# Fitting a helical minibinder to a dioxygenase surface

How can a small protein cover a surface where oily side chains lie among charges and exposed backbone? Burying nonpolar groups is generally favorable, but polar groups that lose their water need new partners. A site on an Fe2OG dioxygenase domain-containing protein from Sphingomonadales poses this problem for a 65-residue minibinder. Every structure and binding outcome here is computed, and nothing has been measured.

Target sequence: MKNVWEVWTSAFTDAECDAIVKRAESYSEQDATIGFSGNLRSDLGYRTSTVRWLDAAREKDIVSRIMDFVRPSNRTNFGVEIDAPYELQFTEYRATNKGHYDWHQDVWLESPRPYARKLSVVVQLSQAQDYKGGEFEFFGLANPGETFLPRGSLLIFPSFLQHRVLPVLDGTRRSLVTWVEGPNWR

Starting binder: SFSFSVEEIVERFSPLLDDNRMEILEMLLQLLKSKQISLESFEMLMKPNMPEEIVKEILEAVKNS

Predicted starting complex, target first:
């Protein structure tokens, strides 16, 4: 593995980002939780955001576009065993409640469901001038910084990397998040 | 720079970890060897994913190679 994370700039056009935001509006908004299926909780000091769970089977065009970037990145860089994403999360971090997500990883190997998230994918859906704060940071390694700032940028990273979103101080930061899963336990 | 072999460490610990944890270990070792993460970060990224005793043994193996 040559790169710890990869960014595809201009992966999605502004029109494609607008279409994703509009599609997300057809789904129910709810407060974000932490944990795994069957043990979910709210902790606003740890995570403050709203989410909409898009139906990956319905939104096949979005999944396909994401995988058009994930598969080449995996083949040339990450080299992990992957199958497909099964979840699409539209996320909003708002300044009104200092939307944020503290240090976490996307893998929970001790969950009662024997599955593994391999690669996390984040698509930037807000224009940089439309919010302040909300920076994406990795623990203990180089951050994507300005390369992930433009709308339509797509960030890929191993799901075991600890990361956070700093509090949004003005406006709203929107993103589309998915997790590419690999083979279950034997 | 570190002198350890990623393959030798992975082979040594493969009887102790499942396939998913082995995949994580291999990626972390590659990042450490390429100096993309520090030894401190390597330890901190392993801890949520590995038994404590295994983390200690891996750290000794990396340092003593």
């Amino acid at each position: 593995m040559k790169n710890v994370w990869e960014v595809w700039t201009s992966a999605f056009t502004d029109a494609e980002c607008d279409a994703i935001v509009k599609r997300a509006e057809s789904y129910s908004e709810q407060d974000a939780t932490i944990g795994f299926s069957g043990n979910l909780r709210s902790d606003l000091g740890y995570r403050t955001s709203t989410v909409r769970w898009l139906d990956a089977a319905r939104e096949k065009d979005i999944v396909s576009r994401i995988m058009d970037f994930v598969r080449p990145s995996n083949r040339t860089n990450f080299g992990v065993e992957i199958d497909a994403p099964y979840e699409l999360q539209f996320t909003e971090y708002r300044a009104t409640n200092k939307g944020h997500y503290d240090w976490h990883q996307d893998v929970w190997l001790e969950s009662p469901r024997p599955y593994a998230r391999k690669l996390s994918v984040v698509v930037q859906l807000s224009q940089a001038q439309d919010y302040k704060g909300g920076e994406f940071e990795f623990f203990g390694l180089a951050n994507p910084g300005e390369t992930f700032l433009p709308r339509g940028s797509l960030l890929i990273f191993p799901s075991f990397l600890q990361h956070r979103v700093l509090p949004v101080l003005d406006g709203t930061r929107r993103s589309l998040v998915t997790w590419v899963e690999g083979p279950n336990w034997r | 720079s570190f002198s350890f072999s990623v393959e030798e460490i992975v082979e040594r610990f493969s009887p102790l970890l499942d396939d998913n944890r082995m995949e994580i270990l291999e990626m972390l070792l590659q990042l450490l060897k390429s100096k993309q993460i520090s030894l401190e970060s390597f330890e901190m990224l392993m801890k949520p994913n590995m038994p404590e005793e295994i983390v200690k043994e891996i750290l000794e193996a990396v340092k003593n190679s």

Each mutant is built on, and compared with, the best design so far, called the template. Residues belong to the binder unless identified as the target's.

## Helix 2, helix 3 and the neighboring loops

Glu23 lies against target Val80, hydrogen-bonds to the backbone of target Glu81 and forms a salt bridge with target Lys118. Pro48 rests on target Gln105. What happens when both become serine, in p.Glu23Ser/p.Pro48Ser?

The pair is predicted to weaken binding. The binder shifts, Ser23 meets target Trp185, and Ser48 only grazes target Gln105 and Gln162. Gln30 and Met44 also lose hydrogen bonds to the target. The missing salt bridge may matter, but so may the loss of proline's rigidity.

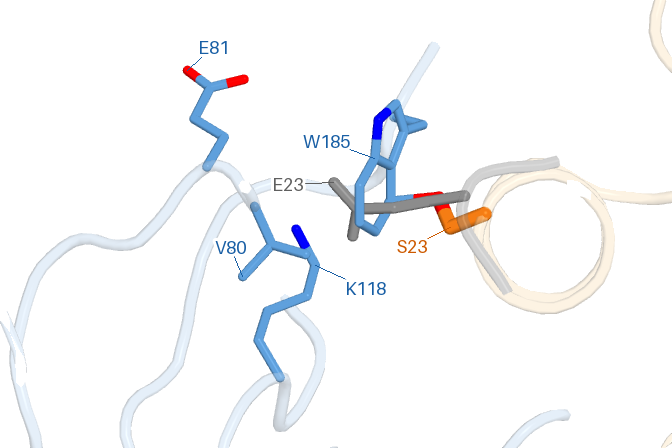
The p.Glu23Ser site, with the old side chain gray, the new one orange, and target Val80, Glu81, Lys118 and Trp185 blue. Dashes in these pictures mark polar contacts in a single prediction; the text follows the consensus of the predictions, so the two can differ.

Ser41, in helix 3, sits against target Gly140. How does the larger side chain of p.Ser41Leu fare?

It is computed to be strongly unfavorable, and the binder can no longer be placed reliably. Glycine offers only backbone, so this close approach probably leaves no room for leucine.

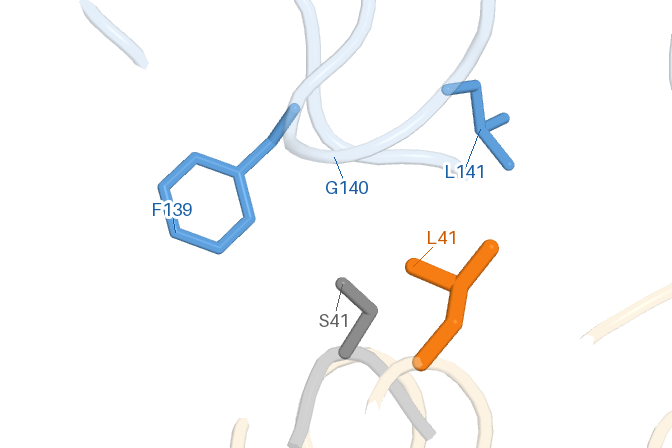
The p.Ser41Leu site with target Phe139, Gly140 and Leu141.

Leu28 touches target Phe160, and Pro48 touches target Gln105. What does positive charge at both positions do in p.Leu28Arg/p.Pro48Lys?

This mutant scores far below the template, with no dependable binding geometry. Burying arginine against a nonpolar patch could be costly, though its effect cannot be separated from the lysine's.

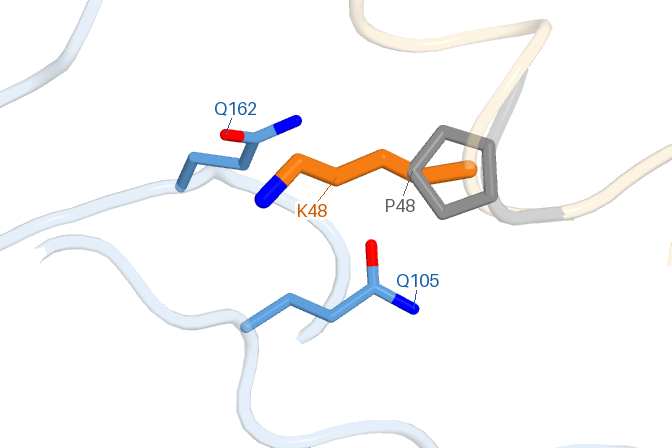
The p.Pro48Lys site, with the mutant overlaid on the template's pose, beside target Gln105 and Gln162.

Ile24 also contacts target Phe160, while Glu23 reaches target Val80, Glu81 and Lys118. What follows from shortening both with p.Glu23Asp/p.Ile24Ser?

The change is expected to hurt greatly, and the binder's placement becomes uncertain. Aspartate keeps the charge but may lack the reach, while serine gives up nonpolar bulk.

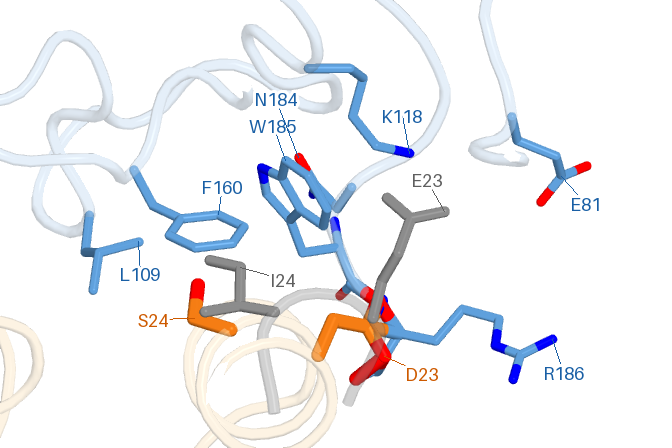
The p.Glu23Asp/p.Ile24Ser sites among target residues including Glu81, Lys118 and Phe160.

Gln36 hydrogen-bonds to the backbone of target Lys2, and Leu28 leans on target Phe160. How does p.Leu28Gly/p.Gln36Phe compare?

It is predicted to diminish binding. Phe36 lies against target Lys2 and Val4 but cannot make the side-chain hydrogen bond. Gly28 scarcely reaches target Phe160, although Leu45 now touches that ring, and Gln30 loses its hydrogen bond to target Met1. The new packing apparently cannot repay these losses, and glycine may also loosen the helix.

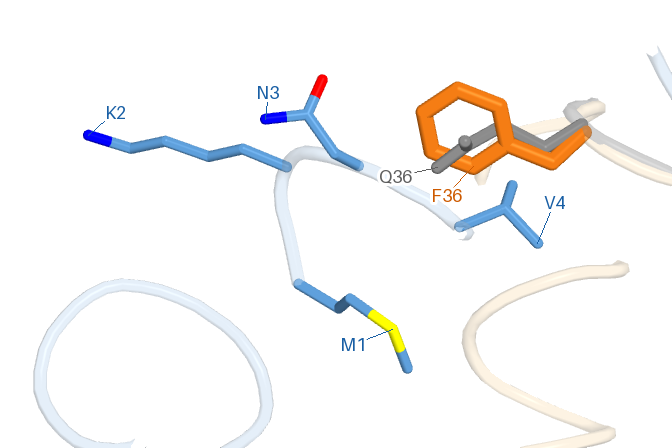
The p.Gln36Phe site with target Met1, Lys2, Asn3 and Val4.

## Around target Leu109, Trp185 and Leu141

The template is still the starting design, in which Asp19 brushes target Arg186 and Asn49 hydrogen-bonds to target Gln105. What comes of p.Asp19Gly/p.Asn49Phe?

The pair is predicted to strengthen binding, and both mutations are carried forward. Phe49 spreads across target Gln105, Val107, Leu109 and Phe160, while Gly19 stays at the fringe. Asn20 gains contact with target Leu109 and a hydrogen bond to the backbone of target Trp185, which Met22 now touches too. Met44 loses its backbone hydrogen bond. Covering a nonpolar patch with a ring is a plausible explanation, but glycine may also let its neighbors settle.

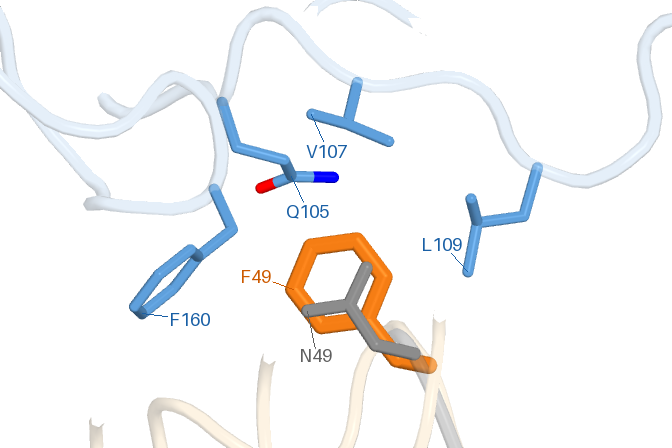
The p.Asn49Phe site with target Gln105, Val107, Leu109 and Phe160.

Met22 now rests on target Trp185, whereas Glu26, a helical turn away, has no lasting target contact. What is the effect of p.Met22Leu/p.Glu26Phe?

It is expected to help, and this mutant becomes the template. Leu22, Phe26 and Val10 from helix 1 all gather on the tryptophan. This nonpolar cluster seems to outweigh the loss of Asn20's hydrogen bond to that residue and Glu23's contact with target Val80.

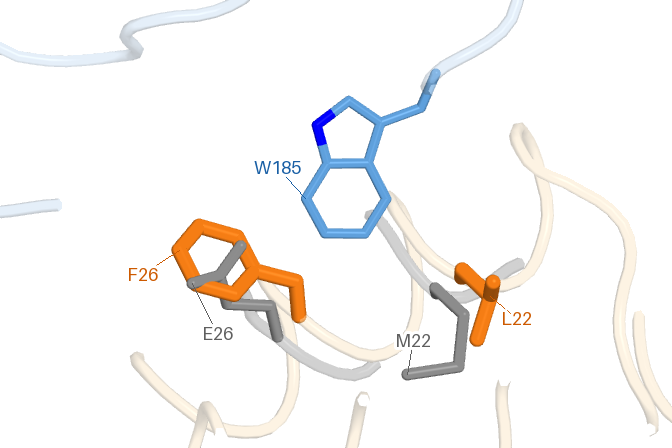
The p.Met22Leu/p.Glu26Phe sites with target Trp185.

Arg21 lies along target Leu109, and Ile37 meets target Leu141. Where does p.Arg21Met/p.Ile37His land?

It scores below the template. Both new residues keep those partners, and Gln36 gains target Val4, but Asn20 leaves target Leu109 and Pro48 leaves target Gln105. The more polar histidine may suit a leucine neighbor poorly, or arginine's charge may be missed.

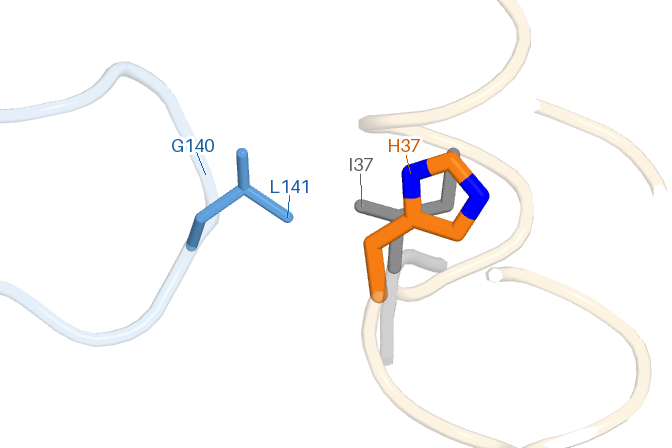
The p.Ile37His site with target Gly140 and Leu141.

Asn20 touches target Leu109 and Asn184, hydrogen-bonding to the latter, while Leu22 sits on target Trp185. How does p.Asn20Thr/p.Leu22Met perform?

It is computed to be unfavorable. Thr20 keeps the leucine contact and the hydrogen bond but no longer packs against target Asn184, and Met22 stays on the tryptophan. Such similar contacts offer no clear explanation.

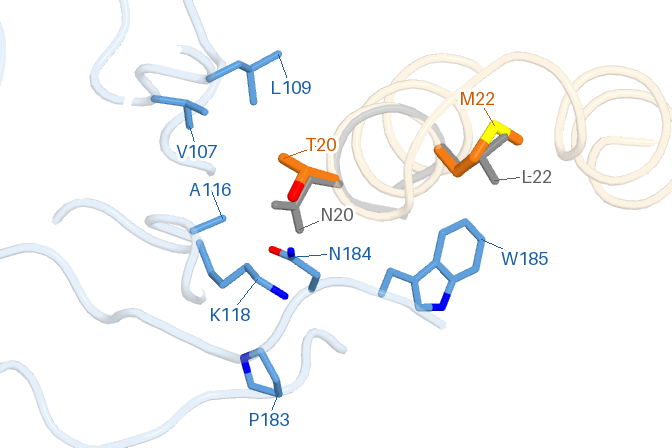
The p.Asn20Thr/p.Leu22Met sites among target residues including Leu109, Asn184 and Trp185.

Met44 contacts target Phe139, and Leu22 contacts target Trp185. What about p.Leu22Met/p.Met44Ala?

Predicted binding is about the same, so the template stays. Both replacements keep their partners. This suggests that threonine was the liability in the previous mutant, although the present two mutations could offset each other.

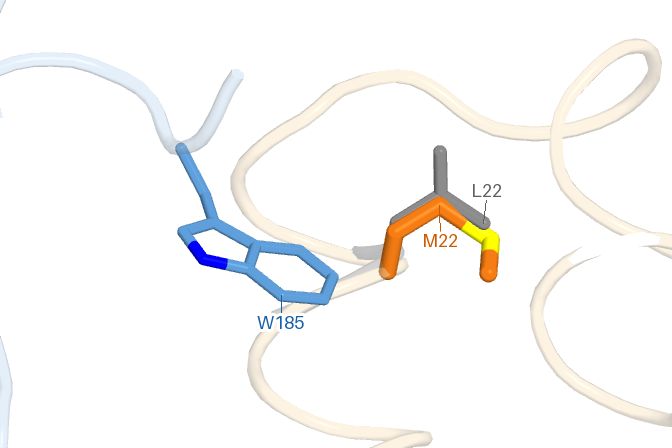
The p.Leu22Met site with target Trp185.

With Asn20 against target Leu109 and Asn184, and Phe26 against target Trp185, what results from adding one ring and removing another in p.Asn20Tyr/p.Phe26Leu?

The exchange is predicted to weaken binding. Tyr20 extends to target Ala116 and Lys118 but forfeits the hydrogen bond to target Asn184. Leu26 still touches the tryptophan. Either the lost bond or the smaller surface at position 26 could be responsible.

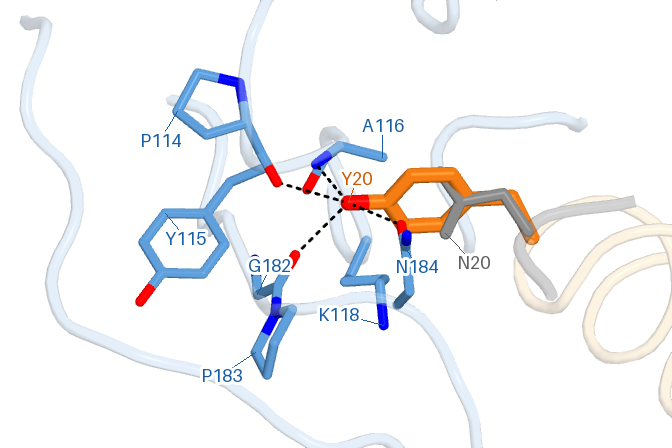
The p.Asn20Tyr site among target residues including Ala116, Lys118 and Asn184.

## The loop after helix 3 and the start of helix 2

Arg21 and Phe49 share target Leu109, and Phe49 also covers target Gln105, Val107 and Phe160. What does p.Arg21Tyr/p.Phe49Leu do?

It is predicted to diminish binding sharply. Of those partners, both new residues hold only Leu109. Tyr21, Leu22 and Glu23 make backbone hydrogen bonds with target Arg186, while Val10 and Asn20 lose contacts. Helix 2 appears to have moved, and its new bonds seem a poor trade for the lost packing.

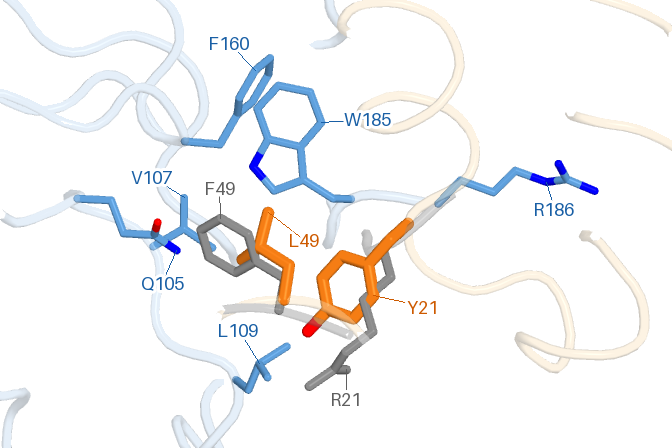
The p.Arg21Tyr/p.Phe49Leu sites among target residues including Val107, Leu109, Phe160 and Arg186.

Leu22 meets target Trp185, and Pro48 meets target Gln105. How do side chains that branch next to the backbone behave in p.Leu22Ile/p.Pro48Val?

The mutant scores far below the template. Val48 touches target Gln105 and Gln162, but Phe49 loses target Val107. Ile22 hardly reaches the tryptophan, and Val10 leaves it. Altered shape probably disturbs both nonpolar clusters, even though the replacements are themselves nonpolar.

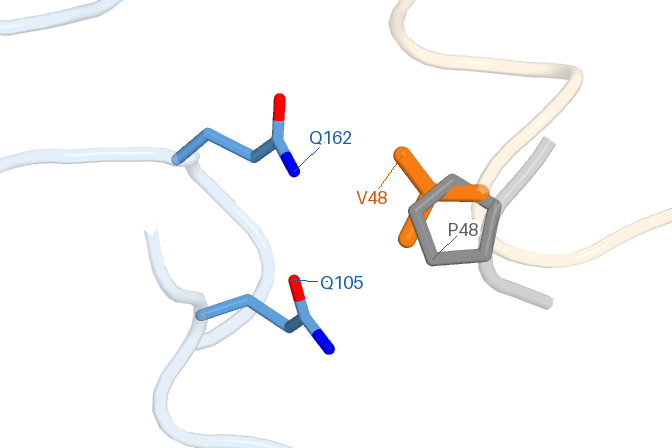
The p.Pro48Val site with target Gln105 and Gln162.

## Helix 2 and the target's chain termini

Leu31 nestles against target Met1 and Val4. Does switching to its isomer, with p.Leu31Ile, matter?

It is predicted to boost binding, and Ile31 joins the template. It keeps both partners, and Gln36 gains contact with target Val4. This lone mutation earns the credit, perhaps through a snugger fit, though the contacts reveal little about why.

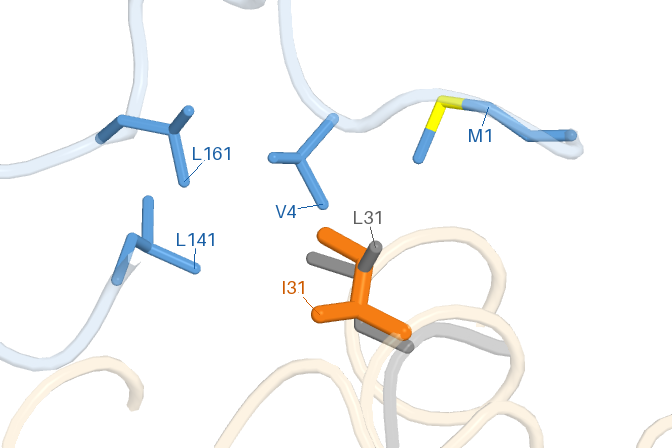
The p.Leu31Ile site with target Met1, Val4, Leu141 and Leu161.

Ile31 now touches target Met1 and Val4, while Phe49 spans target Gln105, Val107, Leu109 and Phe160. What happens with p.Ile31Glu/p.Phe49Leu?

The pair is expected to hurt severely. Glu31 keeps target Val4, but both it and Met27 lose target Met1, and Leu49 misses target Val107. Charge likely suits the nonpolar patch poorly. Both Leu49 mutants fare badly, which suggests that the ring matters, although neither isolates it.

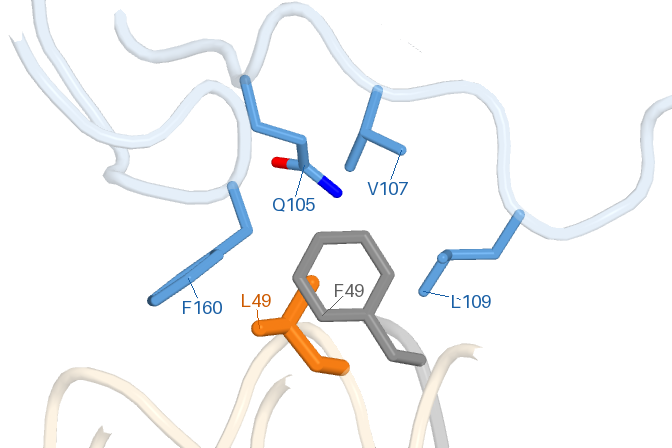
The p.Phe49Leu site with target Gln105, Val107, Leu109 and Phe160.

Arg21 rests on target Leu109, and Leu22 on target Trp185. How does p.Arg21Leu/p.Leu22Phe fare?

It is computed to be unfavorable. Leu21 keeps its partner, but Phe22 moves to target Arg186, where it and Glu23 form backbone hydrogen bonds. Val10 leaves the tryptophan, and Asn20 loses its leucine contact and hydrogen bond. The Tyr21 mutant rearranges similarly, so a bulky ring in this stretch may displace the helix.

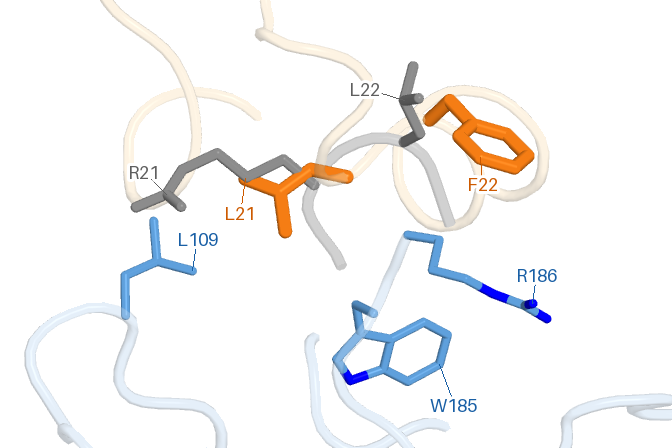
The p.Arg21Leu/p.Leu22Phe sites with target Leu109, Trp185 and Arg186.

## The whole interface

The best design carries p.Asp19Gly/p.Met22Leu/p.Glu26Phe/p.Leu31Ile/p.Asn49Phe. It scores far above the start, and its interface is predicted with confidence.

Final binder: SFSFSVEEIVERFSPLLDGNRLEILFMLLQILKSKQISLESFEMLMKPFMPEEIVKEILEAVKNS

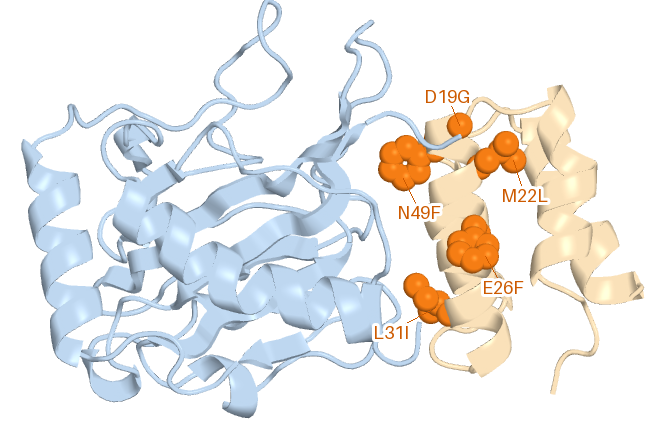
The final complex, with the target pale blue, the binder pale orange, and side chains that differ from the start as orange spheres.

The predictions favor closely fitted nonpolar side chains. Ile24, Met27 and Leu28 gather on target Phe160, and an aromatic ring at 49 extends that cover to target Val107 and Leu109. Val10, Leu22 and Phe26 meet target Trp185, while isoleucine is preferred to leucine at 31, against target Met1 and Val4.

Around these patches, the predictions favor keeping polar partners: Asn20 with target Asn184, Glu23 with target Lys118, and Gln30 and Gln36 with the target's N-terminal backbone. Position 44 appears to tolerate alanine. The clearest thing to avoid is bulk at 41. Paired mutations also argue, less directly, against charge at 28 or 31, shorter side chains at 23 and 24, isoleucine or phenylalanine at 22, and replacing Arg21, Pro48 or Phe49.